Researcher: The target is a glutamate racemase from Pseudomonadota, an enzyme that supplies D-glutamate for the bacterial cell wall.

Target sequence: MQSGFVGIFDSGVGGLAVYRAARKLLPHQAFVYVADSGFAPYGSRESAYIIRRVTEIADALVNNGAKALVVACNTATVTTVTALRAKYSLPIIGIEPAIKPAAAISRNGRIVVLTTRRTAESEAVAQLCVRYGTHVQIMLQPCPGLADQVEAGNIDGEEVKEMLRQYLAPAVSLANDVVVLGCTHFTFLADQIQNLAGPQVTIIEPSEAVARQLAHRLSSSKMISVNQAQAAEAFYTTAASPSAVGDIMSKLLGRRIEVLAANGLGLASIA

Starting 80-residue minibinder: MKKKSINITIPLFLRNGATFPLNFSKVKNLEEAEKTLEEDKKEFKKFKDKDDDDDDDDEDREFFLKILKRLYKKLKKFFE

Modelled complex:
Amino acid sequence: MQSGFVGIFDSGVGGLAVYRAARKLLPHQAFVYVADSGFAPYGSRESAYIIRRVTEIADALVNNGAKALVVACNTATVTTVTALRAKYSLPIIGIEPAIKPAAAISRNGRIVVLTTRRTAESEAVAQLCVRYGTHVQIMLQPCPGLADQVEAGNIDGEEVKEMLRQYLAPAVSLANDVVVLGCTHFTFLADQIQNLAGPQVTIIEPSEAVARQLAHRLSSSKMISVNQAQAAEAFYTTAASPSAVGDIMSKLLGRRIEVLAANGLGLASIA
Amino acid sequence: MKKKSINITIPLFLRNGATFPLNFSKVKNLEEAEKTLEEDKKEFKKFKDKDDDDDDDDEDREFFLKILKRLYKKLKKFFE
């Protein structure tokens, strides 16, 4: 039993941005990360499918001793977090779209949200855009293929650079002064996005806010780990090749990690 | 009561490399939202009818219609 760990999960590797921020803020916490790479993408699936996948991952983490869950995926959060909170009593932290804080900090009233097609078509994003589109002008920029580049470990190649130039061009042309990263994968591209947008543009990405929310919820529940000798970590994937996913995750984290087959958590993997 | 307009743009980079700007600028009430929705539908149809690509058109059309449906649903609720 791995009592007292925080479970973080995403459809793939993008949630590592959240893991990285959480580890920095909570250096003594044990973490287990799950990439559901074998059953992604979620965007073409019905909500019932996504709810079933996320519930199976949550069950596996809770049965192995998770004391809190982080849904490190925008689509999974908006689809499932209410159902998860109805089923479980432990803290469940999701990713909130950062449109509200972006609208608050914009100086010229023009913001851009970089997102996936999956997230852009969601009811949650539509509601935020309508609610805050009276405060600022919102450019909602779907970036098809961009998250796939990060998922493949391609974060600094010419293909990614050209995609970023293309997707940011409308916002740069209109001098939008805030860029919201509406996908955890895009956090791994933040420096390139900053370079293209200019030093005067504020980039808002979700990982630090999610980490602060996690820390707050753990503190409120009196579950903050202190004075531990070493912080444990474990990484799992449902993909057919854990070592291939592990190479990508190691590149994104900038250090070697071992990624295990999810069946070690009692969660089915793709063969 | 509130006299502010809703301003949302969505530059759609389509799979064939073209860009279509879905635009809900300066929408102040439900009648303007409905007008804007119909204009965007007409402009998208004209844009896609100029293009002779069958397979990519189906996925782009489905995405376009889904985004419009979601935005209009929320616009209708907002202005009610």
């Amino acid at each position: 039993m791995q009592s007292g760990f925080v479970g973080i999960f995403d459809s793939g590797v993008g949630g590592l941005a959240v893991y990285r921020a959480a580890r920095k803020l909570l250096p003594h916490q044990a973490f287990v990360y799950v990439a559901d790479s074998g059953f992604a993408p979620y965007g073409s699936r019905e909500s019932a499918y996504i709810i079933r996948r996320v519930t199976e991952i949550a069950d596996a983490l809770v049965n192995n001793g998770a004391k809190a869950l982080v849904v490190a995926c925008n689509t999974a959060t908006v689809t499932t977090v209410t159902a998860l909170r109805a089923k479980y009593s432990l803290p469940i932290i999701g990713i909130e779209p950062a449109i509200k804080p972006a609208a608050a900090i914009s100086r010229n009233g023009r913001i851009v949200v970089l997102t996936t097609r999956r997230t852009a078509e969601s009811e949650a994003v539509a509601q935020l855009c309508v609610r805050y589109g009276t405060h600022v002008q919102i450019m909602l920029q779907p970036c098809p293929g961009l998250a796939d580049q990060v998922e493949a470990g391609n974060i600094d190649g010419e293909e990614v650079k050209e995609m970023l130039r293309q997707y940011l061009a409308p916002a740069v042309s209109l001098a939008n002064d805030v860029v919201v990263l509406g996908c955890t994968h895009f956090t791994f591209l933040a420096d390139q996005i900053q370079n293209l947008a200019g030093p005067q543009v504020t980039i808002i990405e979700p990982s630090e806010a999610v980490a602060r929310q996690l820390a707050h919820r753990l503190s409120s529940s009196k579950m903050i780990s202190v004075n531990q000798a070493q912080a444990a970590e474990a990484f799992y994937t449902t993909a057919a090749s854990p070592s291939a996913v592990g190479d990508i995750m190691s590149k994104l984290l900038g250090r070697r990690i071992e990624v295990l087959a999810a069946n070690g958590l009692g969660l089915a993997s793709i063969a | 009561m509130k006299k502010k307009s809703i301003n949302i743009t969505i530059p759609l980079f389509l799979r064939n490399g073209a860009t279509f700007p879905l635009n809900f600028s300066k929408v102040k009430n439900l009648e303007e939202a409905e007008k804007t929705l119909e204009e965007d539908k007409k402009e998208f149809k004209k844009f896609k009818d100029k293009d002779d690509d069958d397979d990519d058109d189906d996925e782009d059309r489905e995405f376009f219609l889904k985004i419009l449906k979601r935005l209009y649903k929320k616009l209708k609720k907002f202005f009610e």

Where does the binder sit?

Modeller: Its first strand pairs with the target's strand around Ile138 and Leu140, while its second helix lies against the target's helices from Arg117 to Thr134. Residues we name above 100 are the target's, and the rest are the binder's. All structures and outcomes here come from prediction, and real binding may differ. Each step is compared with the template, the best design so far.

Researcher: What does Lys66→His do? This helix lysine forms a salt bridge with Glu121.

Modeller: It is predicted to weaken binding sharply. The binder has no reliable placement, so new contacts are unknown. Histidine, shorter and mostly neutral, may be a poor partner for the glutamate.

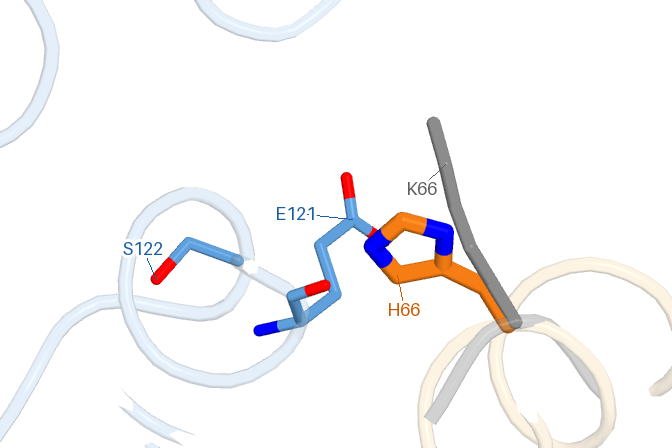
Lys66→His near Glu121 and Ser122, overlaid on the earlier pose, with the old side chain gray, the new one orange and target residues blue. Throughout, dashed lines are the polar contacts of just the one model drawn; the discussion ignores those that don't recur across predictions.

Researcher: Asp60, in the same helix, pairs with Arg117. What about Asp60→Tyr?

Modeller: Predicted binding is much weaker, again with an uncertain pose. The bulky ring may be hard to accommodate here.

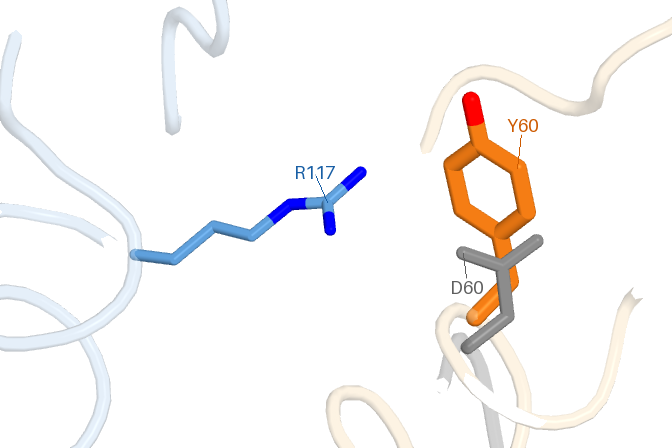
Asp60→Tyr beside Arg117.

Researcher: Take Lys4→Phe with Arg15→Glu, both in loops. Lys4 touches Thr134, and Arg15 lies near the similarly charged Arg117.

Modeller: The pair comes out far behind in the prediction. Removing a repulsion sounds helpful, but without a dependable pose I cannot explain the loss or assign it to either replacement.

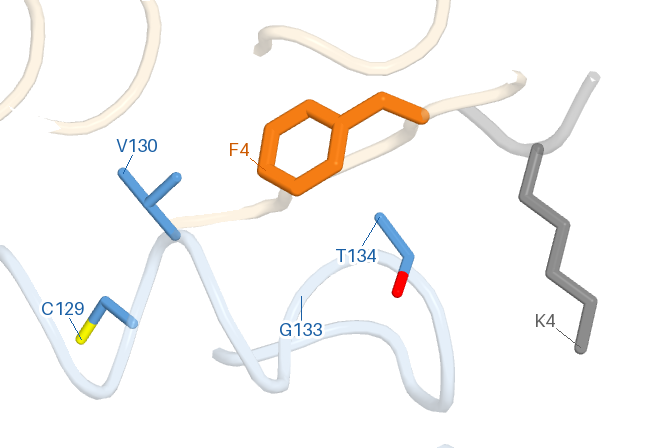
Lys4→Phe near Val130, Gly133 and Thr134, overlaid on the earlier pose.

Researcher: And Arg15→Met with Ile67→Arg? The helix residue Ile67 rests against Ala120 and Glu121.

Modeller: This variant is predicted to bind much more weakly and finds no settled position. A long, charged side chain may not suit the space beside Ala120, though the replacement at 15 could also be responsible.

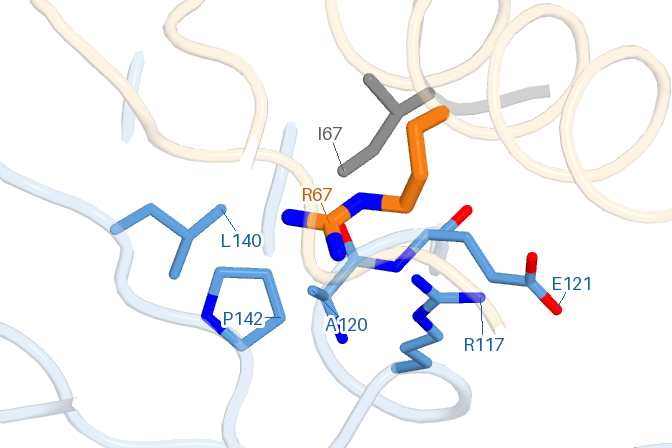
Ile67→Arg near Ala120, Glu121 and Leu140, overlaid on the earlier pose.

Researcher: Lys74 lies along Ala126, Gln127 and Val130 and forms a salt bridge with Glu123. How does Lys74→Val fare?

Modeller: It is predicted to strengthen binding and becomes the template. Valine gives up Glu123 but keeps the other contacts, while Ile67 loses Ala120. A compact hydrophobic group probably suits the patch at Ala126 and Val130 better than a flexible, charged one.

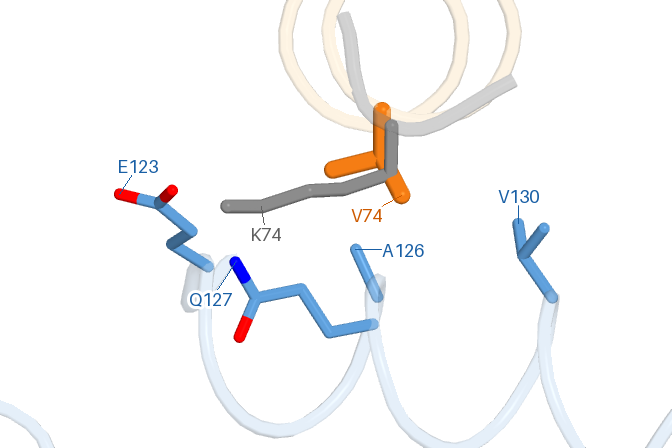
Lys74→Val among Glu123, Ala126, Gln127 and Val130.

Researcher: What of Phe63→Glu? That helix ring contacts Arg117, Ala120, Glu121 and Pro142.

Modeller: Predicted binding is far weaker. Glutamate only grazes Arg117, and the binder's strand loses backbone hydrogen bonds from Asn7 to Gly133 and from Pro11 to Gln141. Charge in this partly nonpolar spot seems to disturb the wider interface.

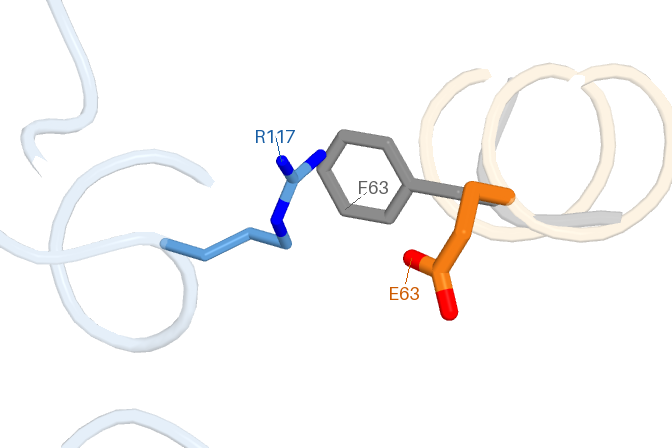
Phe63→Glu beside Arg117, with the old binder overlaid on the new pose.

Researcher: Consider Phe13→Tyr with Val74→Pro. Phe13, on the strand, meets Gln141, Gln166, Tyr167 and Pro170, while Val74 covers Ala126, Gln127 and Val130.

Modeller: Together they are predicted to weaken binding greatly. Tyr13 keeps Tyr167 and has a backbone hydrogen bond to Arg117, but loses the ring's other partners, and Pro11 slips from Gln141 and Pro170. Pro74 retains valine's contacts, yet proline tends to distort helices. Either could be at fault.

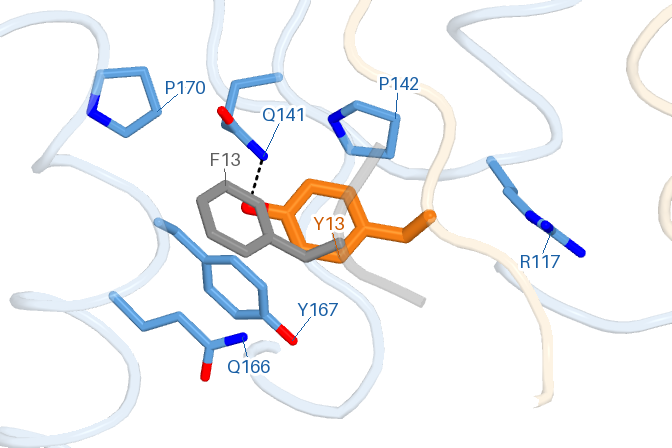
Phe13→Tyr near Gln141, Gln166, Tyr167 and Pro170.

Researcher: Ile10, on the strand, sits against Leu140 and Pro142. What happens with Ile10→Leu?

Modeller: It comes out far behind in the prediction. Leucine touches the same residues, so the contacts do not explain it. One possibility is that the strand prefers a side chain branched at the beta carbon, which leucine is not.

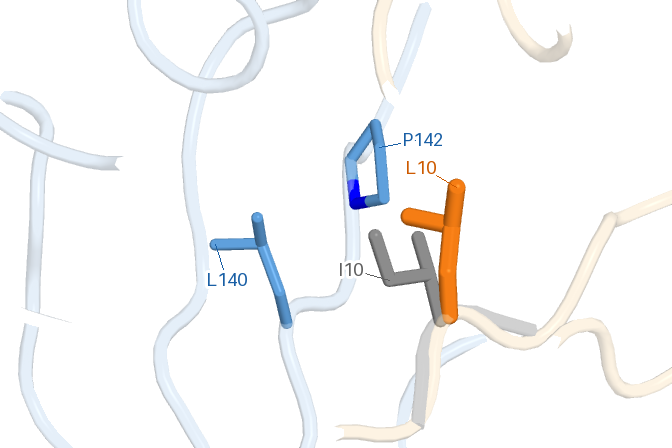
Ile10→Leu against Leu140 and Pro142.

Researcher: How about Glu59→Trp with Leu75→Ile, both in the helix? Glu59 only brushes Arg117, and Leu75 touches Val130.

Modeller: Predicted binding is about the same, so the template stays. Tryptophan lies against Arg117 and isoleucine keeps Val130. The added contact brings no evident net gain.

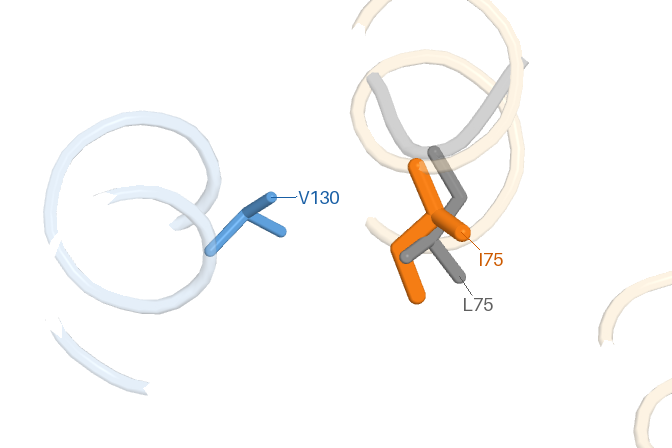
Leu75→Ile beside Val130.

Researcher: And Asp60→Leu with Arg70→Thr? Asp60 has its salt bridge to Arg117, while Arg70, in the helix, hydrogen-bonds to the Glu121 backbone and touches Glu123.

Modeller: The prediction is essentially level, and neither is kept. Thr70 preserves both interactions, while Leu60 hardly reaches Arg117. Ile67 regains Ala120 and Lys4 leaves Thr134. The salt bridge appears dispensable in this combination.

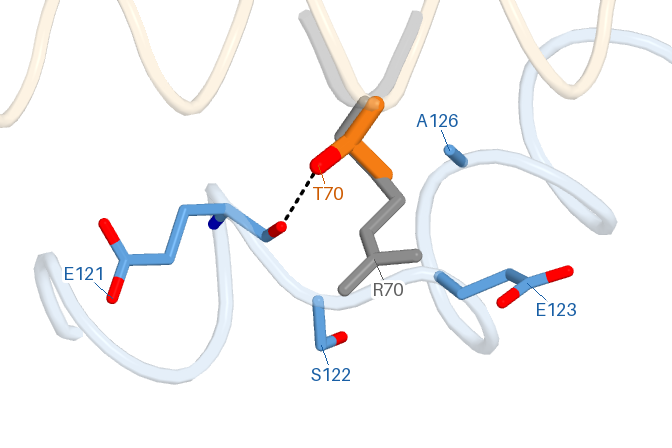
Arg70→Thr near Glu121, Ser122, Glu123 and Ala126.

Researcher: What if that partner of Arg117 changes alone, as Asp60→Glu?

Modeller: Predicted binding changes little, and Asp60 stays. Despite keeping the charge, glutamate makes only marginal contact with Arg117. That suggests the earlier trouble with tyrosine came from the ring more than from the missing salt bridge.

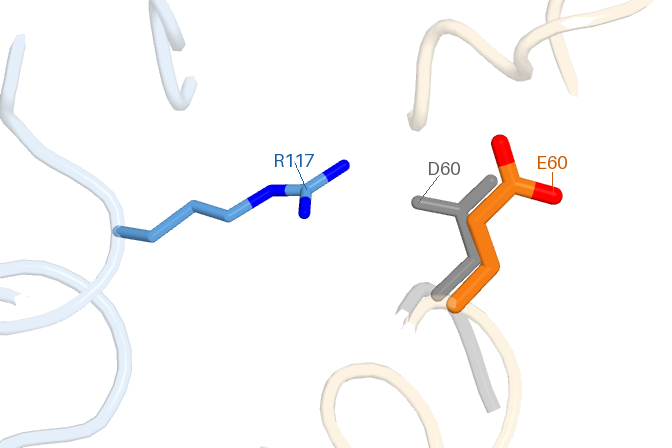
Asp60→Glu beside Arg117.

Researcher: Back on the strand, against Leu140 and Pro142, what does Ile10→Val do?

Modeller: This variant is predicted to bind more tightly and becomes the template. Valine holds the same partners, and Ile67 regains Ala120. It shares isoleucine's beta branching but is smaller, which may let strand and helix settle more closely onto the target.

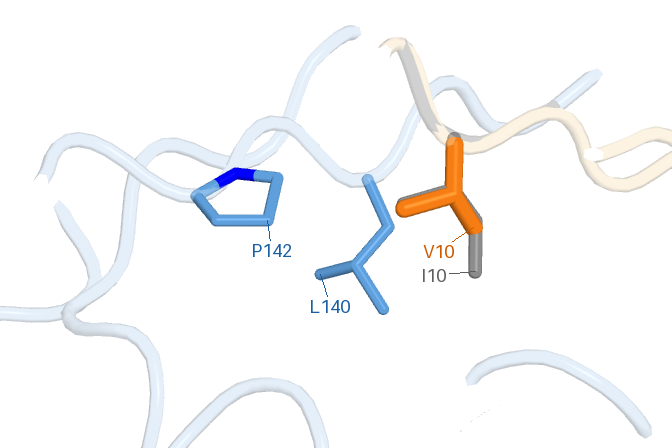
Ile10→Val against Leu140 and Pro142.

Researcher: Take Asp60→Leu with Ile67→Leu. The old residues contact Arg117 and Ala120, respectively.

Modeller: Predicted binding is much weaker. Leu60 scarcely meets Arg117, and Leu67 only skims Ala120 and Glu121, although Phe63 gains Ala120 and Ile6 gains Val130. Since Leu60 was tolerated earlier, I suspect the altered shape at 67, but that replacement is not isolated.

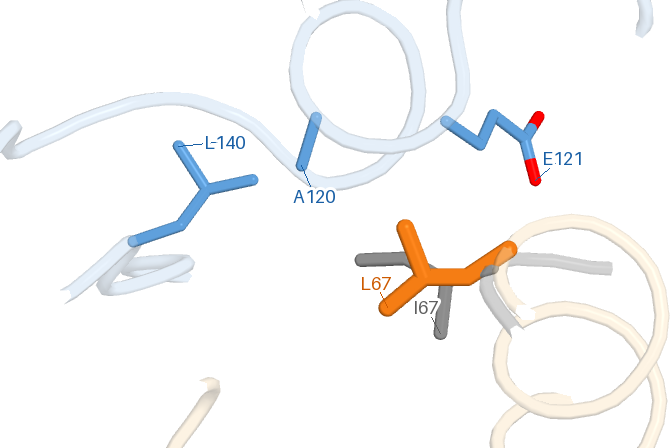
Ile67→Leu near Ala120, Glu121 and Leu140.

Researcher: In this template Arg70 bonds to the Glu121 backbone, touches Ser122 and Ala126, and forms a salt bridge with Glu123. What about Arg70→Ala?

Modeller: It comes out roughly even in the prediction and is not adopted. Alanine makes only faint contact with those residues, but the binder's Lys73 picks up a salt bridge to Glu123, which may compensate.

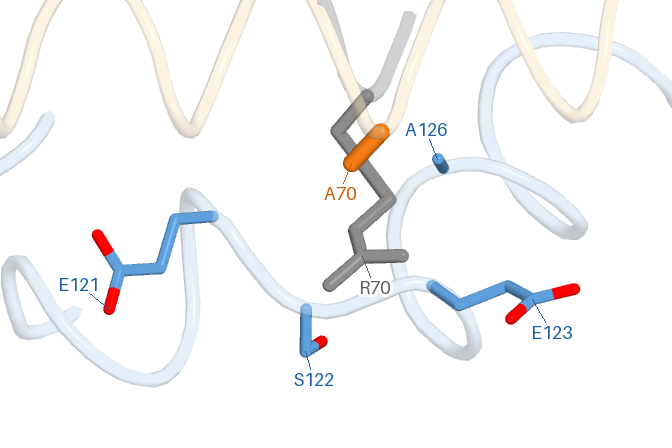
Arg70→Ala near Glu121, Ser122, Glu123 and Ala126.

Researcher: Leu12, on the strand, just brushes Pro142. How does Leu12→Ala fare?

Modeller: It is predicted to weaken binding severely. Alanine has no lasting target contact. Val10 loses Pro142, Pro11 its hydrogen bond to Gln141, and Ile6 its contact with Thr134, though Lys77 gains a salt bridge to Glu123. Leucine may therefore support the strand's position while hardly meeting the target itself.

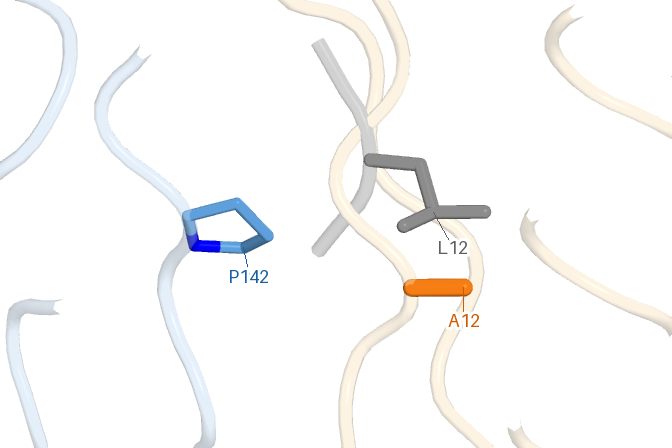
Leu12→Ala near Pro142.

Researcher: Suppose Arg70→Ala and Leu75→Ile come together. Arg70 reaches Glu121 through Glu123 as well as Ala126, and Leu75 touches Val130.

Modeller: Predicted binding is stronger, and both enter the template. Ala70 makes little contact, Ile75 keeps Val130, and Lys73 again pairs with Glu123. Ile6 leaves Thr134, and Asp60 loses its salt bridge. Alanine alone made little difference, so isoleucine seems to help in this setting, perhaps by seating the helix better, though the contacts do not show how.

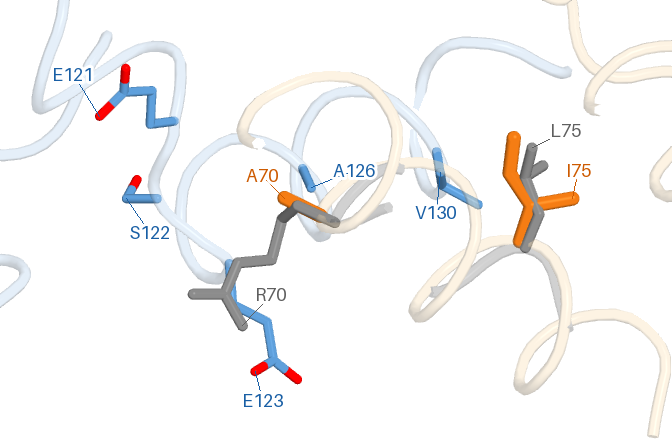
Arg70→Ala and Leu75→Ile, with Glu121, Ser122, Glu123, Ala126 and Val130.

Researcher: Phe63 now contacts Arg117, Pro142 and Pro144. What does Phe63→Val do?

Modeller: Predicted binding is about unchanged, so Phe63 stays. Valine keeps only Arg117, and Lys66 ends up near that like charge. Given the result with glutamate, nonpolar character may matter more here than the ring itself.

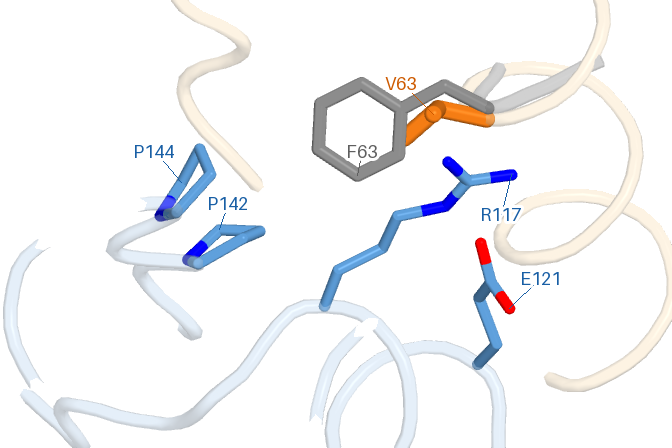
Phe63→Val near Arg117, Glu121, Pro142 and Pro144.

Researcher: Which design is best overall?

Modeller: The one carrying Ile10→Val, Arg70→Ala, Lys74→Val and Leu75→Ile. It is predicted to bind much more tightly than the start, with a confidently modelled interface.

Its sequence is: MKKKSINITVPLFLRNGATFPLNFSKVKNLEEAEKTLEEDKKEFKKFKDKDDDDDDDDEDREFFLKILKALYKVIKKFFE

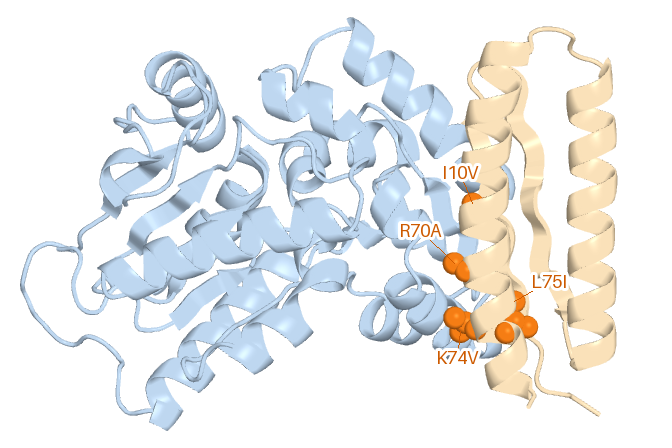
The final complex, with the target pale blue, the binder pale orange and side chains that differ from the start as orange spheres.

Researcher: So what does this target want from a binder?

Modeller: The predictions favor a paired strand with a largely hydrophobic helix face beside it. Asn7, Thr9 and Pro11 supply backbone hydrogen bonds to Gly133, Ile138, Leu140 and Gln141. Position 10 does best with small, beta-branched valine against Leu140 and Pro142, with Leu12 retained nearby and Phe13 reaching Tyr167 and Pro170.

On the helix, they favor a nonpolar residue at 63, Ile67 against Ala120, and Val74, Ile75 and Phe78 around Val130, joined by Ile8 from the strand. Position 70 can be small, with Lys73 available for Glu123, and the salt bridge from position 60 looks optional.

They argue against leucine at 10, alanine at 12, tyrosine at 60, glutamate at 63 and histidine in place of Lys66. Replacements at 4, 13, 15 and 67, and proline at 74, also call for caution, although they fell behind only as parts of pairs.